# Minibinder design against a Bradyrhizobium PC4/YdbC family protein

The target was a Bradyrhizobium protein of the PC4/YdbC family of ssDNA-binding proteins, or possibly one domain of it.

Target sequence: MKRKLKDKFAGFKGQIVDSWTRKSGDRVLLSTQRYRGKKGADLRIWFRTENGFRPSNRGIRIPFDELESLFASVKRLKKLADDDEL

Starting binder, a helical design of 77 residues: MSEEEKFRKYQEEFDRLVEEILRKVRSGKVSDKEIDKLLDYLGDKAYSSEMMEKAQAVYEEYMRRKKAREASGGKPQ

Here is the predicted structure of the unmutated complex.
């Protein structure tokens, strides 16, 4: 029985945008949810248990009105990483 | 301490925060501006869907009370 990644995130009711597995076996989950009528993103480590993954306190909520700032910051961070080879 | 134990303890702390904010909402003695800040803080602390549902419920209770106050023409207490 192969399952969706969503089925392994215990109690999760949002929309998955992306996810990946760390070497530890924990999952990093980028998801969306709504709070107080506004949409936001959540980027969070979910720790592995015998029954799937549960959310940890290691993560951050990103309201959608902050996405432009985050994108600009990530773009700058990528440039720093690329320039390190010079 | 295991990640499961940390999650359980955090959930208990979160539930206490929910209770505290609900008490402030029900008291009518805390300004709308301050309640707005507390609801933002609560949302930042809600890292599971269950916790987020609880945070949303606090917000909905606050909005219900605010609408009732405004319908009666009164001010926040």
């Amino acid at each position: 029985m192969k399952r969706k990644l969503k089925d392994k995130f215990a109690g999760f009711k949002g929309q998955i945008v992306d996810s990946w597995t760390r070497k530890s076996g924990d999952r990093v989950l980028l998801s969306t949810q709504r709070y107080r009528g506004k949409k936001g993103a959540d980027l969070r480590i979910w720790f592995r248990t015998e029954n799937g993954f549960r959310p940890s306190n290691r993560g951050i909520r990103i309201p959608f009105d902050e996405l432009e700032s985050l994108f600009a910051s990530v773009k700058r961070l990528k440039k720093l990483a690329d320039d390190d080879e010079l | 301490m295991s990640e499961e134990e940390k999650f359980r303890k955090y959930q208990e702390e979160f539930d206490r925060l929910v209770e505290e904010i609900l008490r402030k909402v029900r008291s009518g003695k805390v300004s709308d501006k301050e309640i707005d800040k507390l609801l933002d803080y609560l949302g930042d602390k809600a890292y599971s869907s269950e916790m987020m549902e609880k945070a949303q419920a606090v917000y909905e209770e606050y909005m219900r009370r605010k609408k009732a106050r405004e319908a009666s023409g009164g001010k926040p207490q």

The site spanned several strands and their loops, mixing aromatic target residues (Y35, F47) with basic ones (K13, R36, R44, R61). Binder helix 1 lay against target F47, helices 2 and 3 met target Y35 and R36, and the loop between them reached target P55.

All structures and effects came from computational prediction, and none was confirmed by experiment. Each variant was made from the best design so far, called the template, and compared with it.

## 1. E3Q/L39F/M52Q

Binder E3 rested on target F47, L39 on target R36 with a backbone hydrogen bond to Y35, and M52 on target Q33 and Y35. Changing them together was a predicted loss for binding, and the starting design remained the template. F39 kept leucine's contacts, but Q3 left the interface and Q52 only grazed target Q33. Lost packing on the target's aromatic rings may have been the cost.

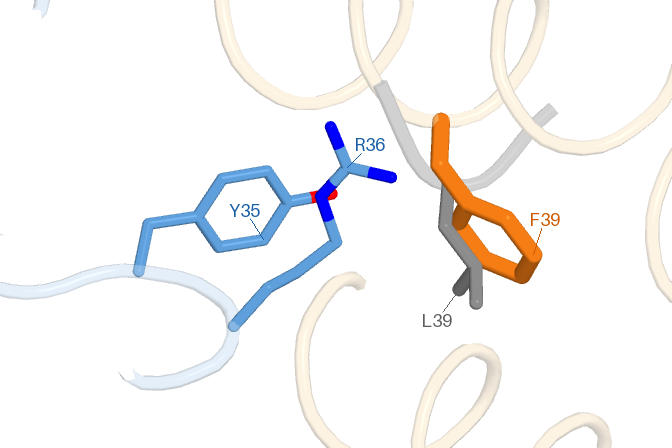
Binder L39F beside target Y35 and R36, with the old side chain gray, the new one orange and target residues blue. Here and below, any dashes link polar atoms that lie close in one sampled model; a bond that most other predictions lack is treated as absent in the text.

## 2. E4Q/L38M/D44S

Binder E4 skimmed target F47 and T49, D44 skimmed target R61, and L38 had no lasting contact. Here the substitutions raised predicted binding, and the variant became the template. Q4 settled against target T49, binder S44 and A46 formed backbone hydrogen bonds to target R61, and M38 stayed out of contact. Replacing loosely engaged acids with neutral polar residues may have allowed a closer fit, though no substitution was tested alone.

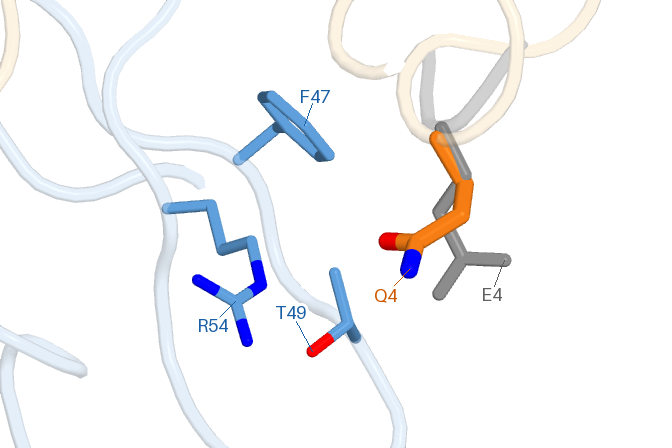
Binder E4Q with target F47, T49 and R54.

## 3. F7L/D40E/Y59E

Binder F7 lay on target F47 and P55, while D40 formed a salt bridge with target R36 and Y59 leaned against the same arginine. Following these substitutions, the binder was predicted to bind much more weakly, and they were dropped. E40 and E59 preserved the contacts with target R36, but L7 touched only target R54, and binder Q56 lost its hydrogen bond to the R36 backbone. Removing aromatic surface was a plausible cause.

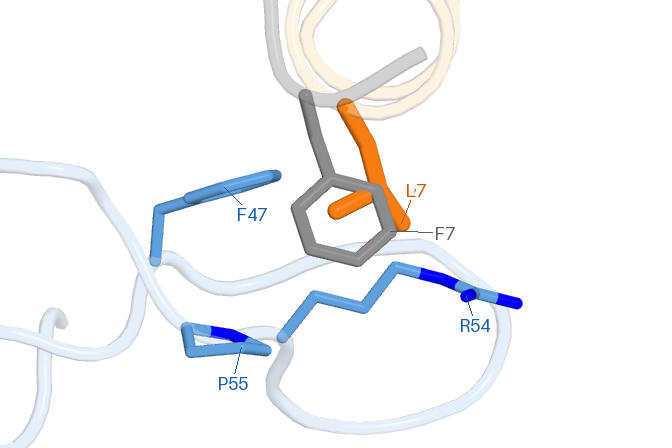
Binder F7L with target F47, R54 and P55.

## 4. L39V/D40N

Binder L39 and D40 both engaged target R36, by packing and by a salt bridge. Versus the template, L39V/D40N bound far worse in the prediction and was discarded. V39 retained leucine's contacts, but N40 hardly reached the arginine, and binder D36 lost its backbone hydrogen bond to it. An amide cannot form a salt bridge, which probably mattered, although the shorter valine could have contributed.

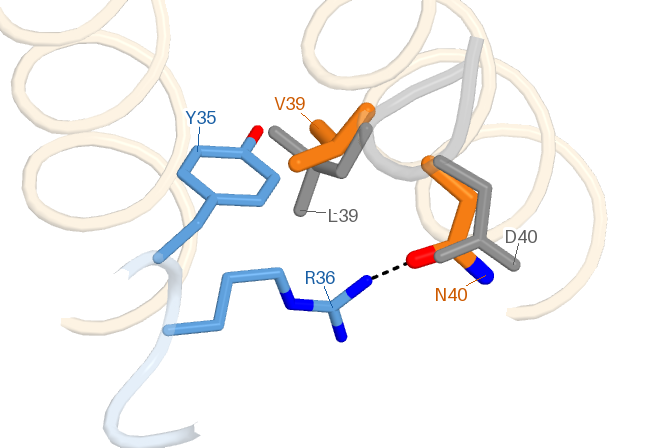
Binder L39V and D40N with target Y35 and R36.

## 5. E3K/Y47M/Y59F

Binder E3 touched target F47 and paired with R58, Y47 covered target R44, P55, S56 and N57, and Y59 met target R36. With these substitutions, predicted binding deteriorated, so the template stood. M47 and F59 kept the same partners. K3 gained a salt bridge to target D26 but brought positive charge close to R58. That repulsion, or the loss of the ring at binder position 47, could have outweighed the new pairing.

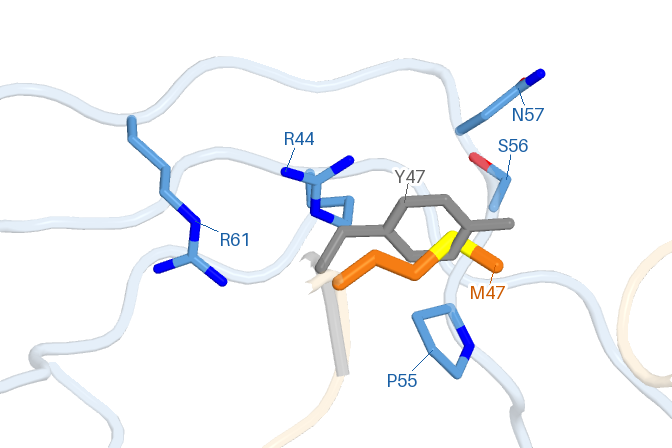
Binder Y47M with target R44, P55, S56, N57 and R61.

## 6. F7E/A46E/Y47H

Binder F7 and Y47 both packed against target P55 and nearby residues, and the A46 backbone bonded to target R61. The combination was a large predicted loss for binding and was set aside. No reliable pose emerged, so new contacts could not be read. Putting a carboxylate in place of a buried phenyl ring, while also shrinking the tyrosine, may have removed too much packing.

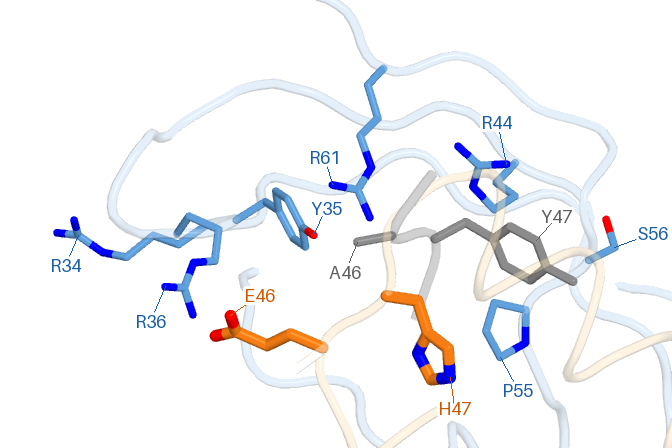
Binder Y47H and A46E with target residues including R44, P55, S56 and R61.

## 7. A55K

Binder A55, in helix 3, sat against target Y35. Here A55K sharply lowered predicted binding and was not kept. The model could no longer place the binder with confidence. Because this substitution came alone, it suggested that the position had little room beside the tyrosine, or tolerated charge poorly.

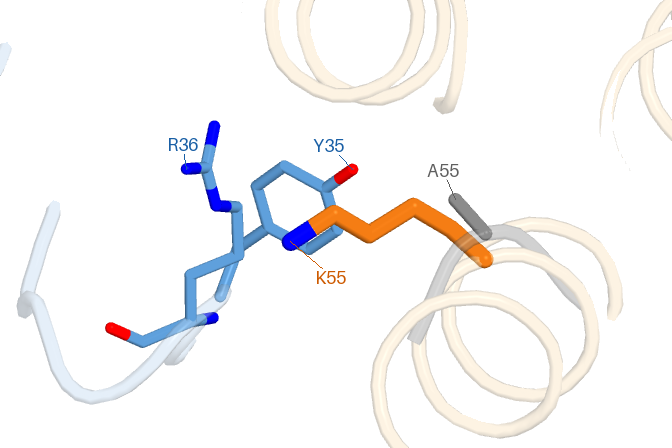
Binder A55K laid onto the template's pose, with target Y35 and R36.

## 8. G43L/K45L/Q56M

The backbone of binder G43 bonded to target R61, K45 brushed that arginine, and Q56 bonded to the backbone of target R36. Following these substitutions, the binder was expected to bind far more weakly, and the template was retained. No dependable pose was found. Leucine may have crowded the close approach that glycine allowed, and methionine could not reproduce glutamine's hydrogen bond.

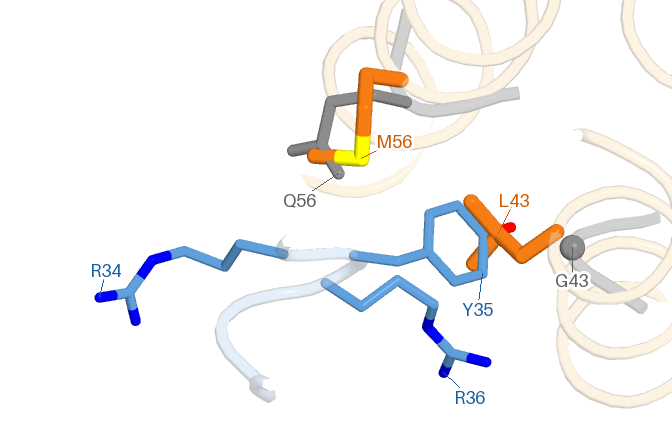
Binder G43L and Q56M laid onto the template's pose, with target R34, Y35 and R36.

## 9. E3N

Binder E3 lay on target F47 and formed a salt bridge with R58. Versus the template, E3N was predicted to bind better, and it was carried forward. N3 gave up the salt bridge, kept the F47 contact and added a hydrogen bond to the backbone of target R48. Binder K6 and Y10 also came to rest on F47. The short amide apparently seated helix 1 more snugly against this strand.

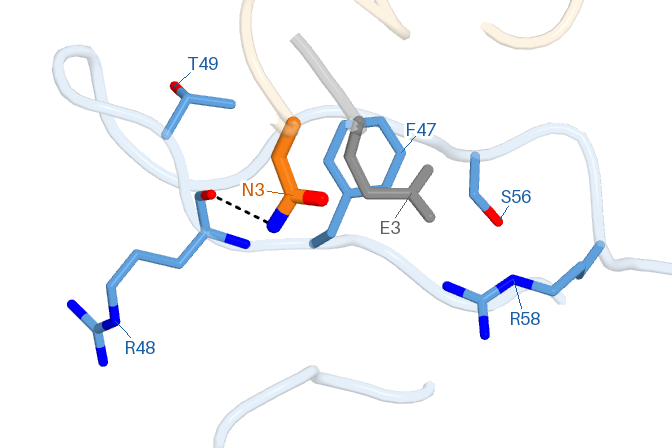
Binder E3N with target F47, R48, T49, S56 and R58.

## 10. D36L/L39F/G43L

Along binder helix 2, D36 paired with target R36, L39 met target Y35 and R36, and G43 bonded to target R61. With all three replaced, computed binding deteriorated steeply, and the variant was abandoned. Its placement on the target was uncertain. The lost charge pair and the added bulk were both candidate causes, and G43L had also been present when the pose was lost in variant 8.

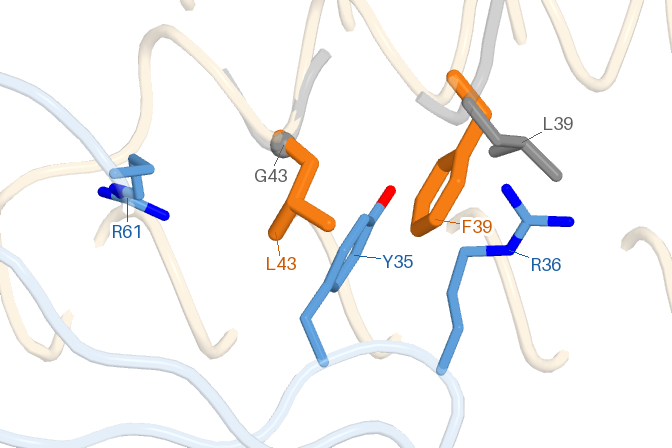
Binder G43L and L39F laid onto the template's pose, with target Y35, R36 and R61.

## 11. R8E/V58L

Neither binder R8, in helix 1, nor V58, in helix 3, made sustained contact with the target. R8E/V58L was a predicted gain for binding and became the template. The new residues also stayed out of contact, though binder Q4 gained a hydrogen bond to target N51. The contacts did not explain the result well. Less positive charge near a basic target, or leucine's greater helix propensity, might have helped indirectly.

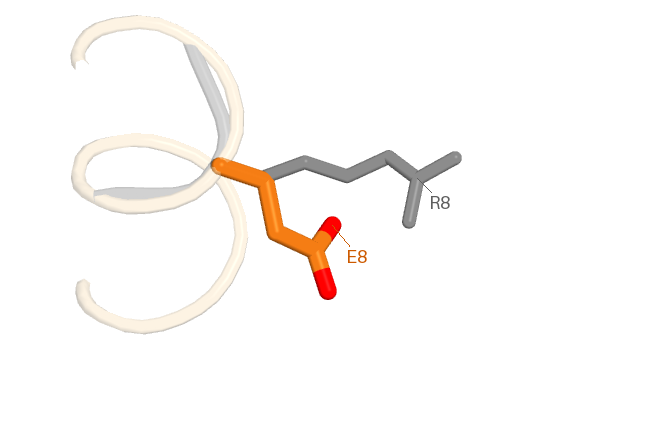
Binder R8E, with no target residue close enough to be drawn.

## 12. F7Y/D36G/E53F

Binder F7 contacted target F47, R54 and P55, while D36 and E53 formed salt bridges with target R36 and K13, respectively. Here the substitutions greatly lowered predicted binding and were dropped. Y7 kept the same partners, G36 offered only a backbone hydrogen bond to target R36, and F53 made no lasting contact. The missing salt bridges seemed the likeliest cause, and glycine may also have loosened helix 2.

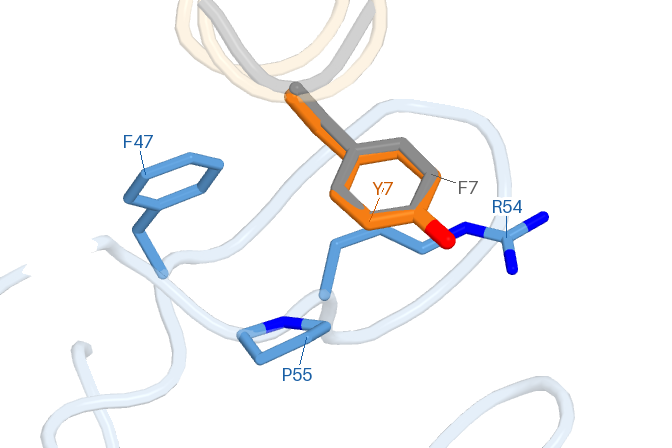
Binder F7Y with target F47, R54 and P55.

## 13. L39Q/G43Y/S49T

Binder L39 sat by target Y35 and R36, G43 bonded to target R61, and S49 lay against target K13, bonding to its backbone. Following these substitutions, modelled binding was much weaker, and the template stayed. The complex had no trustworthy pose. A large residue had again replaced G43, which pointed to crowding, but the polar Q39 or branched T49 of the binder could not be excluded.

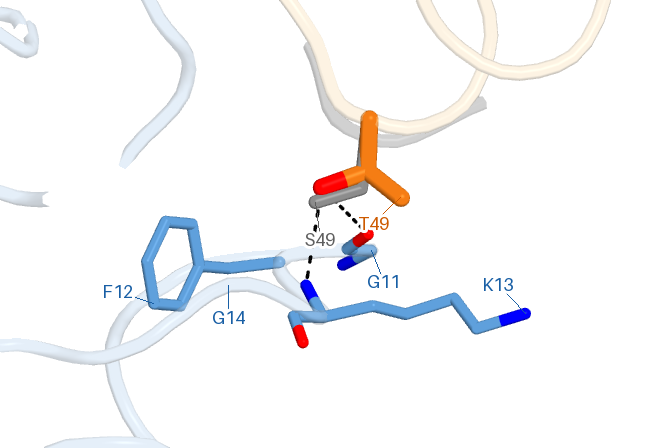
Binder S49T with target G11, F12, K13 and G14.

## 14. N3D

Binder N3 touched target F47 and bonded to the backbone of R48. Versus the template, N3D was predicted to bind far worse and was rejected. D3 formed a salt bridge with target R58, but lost the backbone bond and sat near the like charge of target D26. Binder Q4 also lost its hydrogen bonds to target T49 and N51. Since the two side chains are nearly identical in shape, the neutral amide, which can donate a hydrogen bond, was probably what suited this spot.

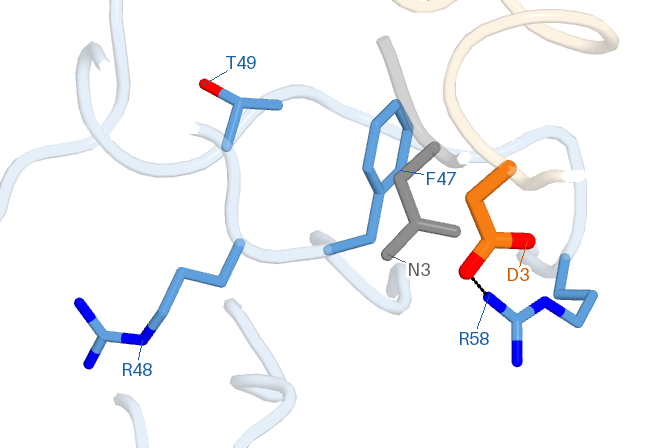
Binder N3D with target F47, R48, T49 and R58.

## 15. K24I

Binder K24, in helix 1, lay outside the interface. With K24I, predicted binding held roughly steady, and the template kept its lysine. I24 made no regular contact either, consistent with a position that had little influence on the complex.

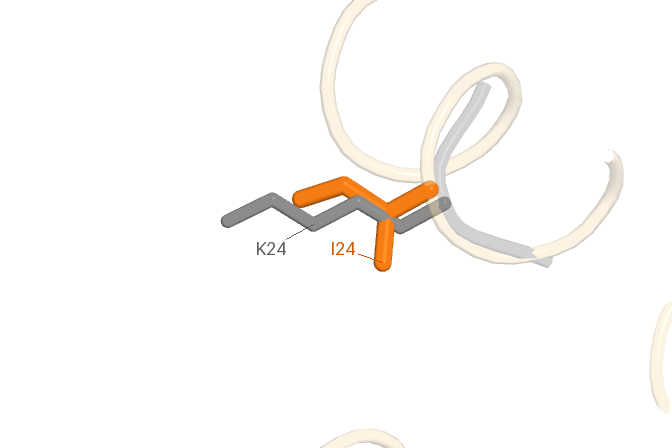
Binder K24I, with no target residue near enough to be shown.

## 16. G43R/Y47I/A55E

Binder G43 bonded to target R61, Y47 covered target R44, P55 and N57, and A55 rested on target Y35. The set was a large predicted loss for binding and was not adopted. No convincing pose remained. Positions 43 and 55 had both grown, as in earlier variants that lost their pose. The A55E result suggested that size, and not just lysine's positive charge, mattered there, though the other substitutions left this uncertain.

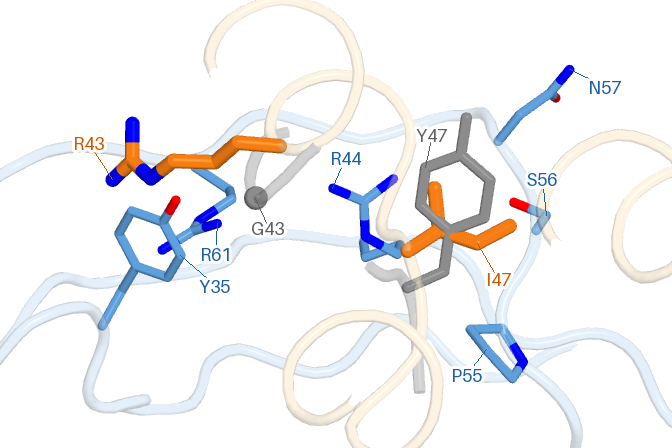
Binder Y47I and G43R with target Y35, R44, P55, S56, N57 and R61.

## 17. N3L/Q4M/L39V

Binder N3 bonded to the target R48 backbone, Q4 bonded to target T49 and N51, and L39 packed against target R36. Here the substitutions lowered computed binding substantially and were discarded. V39 kept its partners and L3 still touched target F47, but M4 shifted to target R54 and the amide hydrogen bonds vanished. Binder K6 and Y10 also left F47, suggesting that those bonds had helped position the helix.

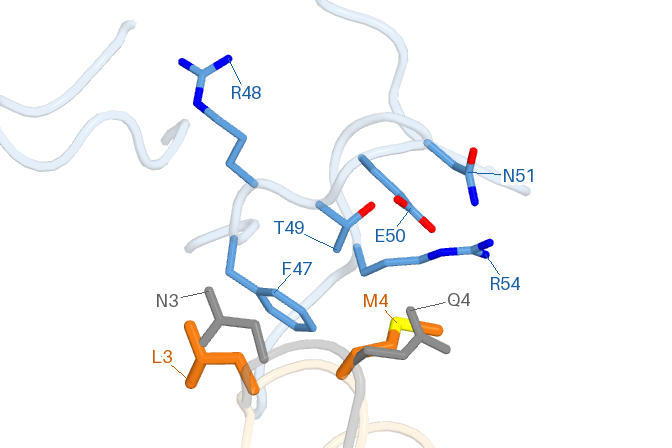
Binder Q4M and N3L with target F47, R48, T49, E50, N51 and R54.

## 18. Y10E/L39K

Binder Y10 lay across target F47, S56 and N57, with a hydrogen bond to N57, and L39 met target Y35 and R36. Following Y10E/L39K, the binder was predicted to bind far more weakly, so the template was unchanged. The model found no reliable arrangement. Either substitution could have been responsible, since glutamate removed a packing ring and lysine put positive charge beside target R36.

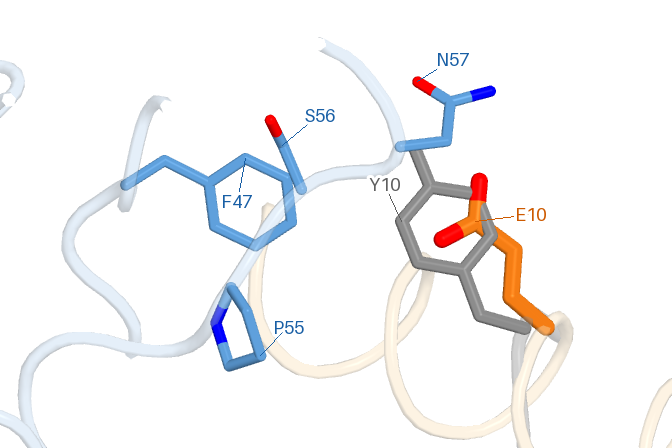
Binder Y10E laid onto the template's pose, with target F47, P55, S56 and N57.

## 19. M52F/Q56N

Binder M52 rested on target Y35, and Q56 bonded to the backbone of target R36. Versus the template, M52F/Q56N bound far worse in the model and was not kept. Local contacts nevertheless increased: F52 also reached target Q33 and R61, and N56 added a bond to the target R34 backbone and touched Y35. Meanwhile, binder Q4 lost its hold on target T49 and N51. The new contacts may have shifted the binder at the expense of helix 1.

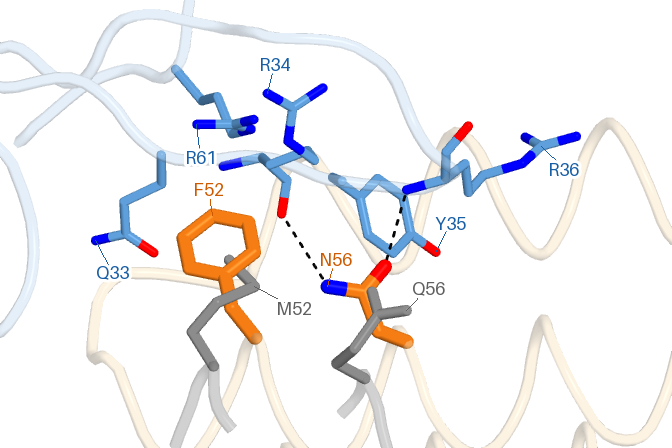
Binder M52F and Q56N with target Q33, R34, Y35, R36 and R61.

## The final design and what the target favored

The best design was variant 11, which carried E3N/E4Q/R8E/L38M/D44S/V58L. It was predicted to bind far better than the starting design, with a confidently modelled interface.

Final sequence: MSNQEKFEKYQEEFDRLVEEILRKVRSGKVSDKEIDKMLDYLGSKAYSSEMMEKAQALYEEYMRRKKAREASGGKPQ

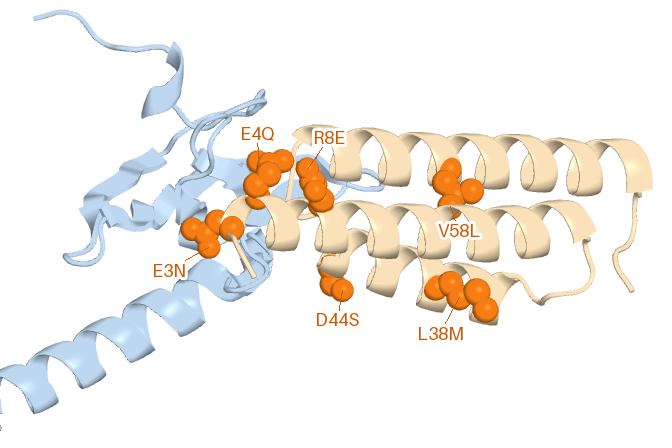
The final complex, with the target pale blue, the binder pale orange and side chains that differ from the start as orange spheres.

On binder helix 1, the predictions favored neutral amides at positions 3 and 4, bonding to the target R48 backbone and to T49 and N51, with aromatic F7 and Y10 against target F47. The evidence was clearest for N3, which did better than either acid even though both reached target R58.

Elsewhere they favored binder acids at 36 and 40 facing target R36 and at 53 facing K13, leucine at 39, and tyrosine at 47 over target P55. Glycine at 43 and alanine at 55 suited the close approaches to target R61 and Y35, alongside M52 on that tyrosine and Q56 bonding to the R36 backbone. Of these preferences, only position 55 was tested alone.

The predictions argued against enlarging binder positions 43 and 55, stripping the interface of its aromatic rings or its salt bridges to target R36 and K13, and adding contacts at the cost of the hydrogen bonds from N3 and Q4.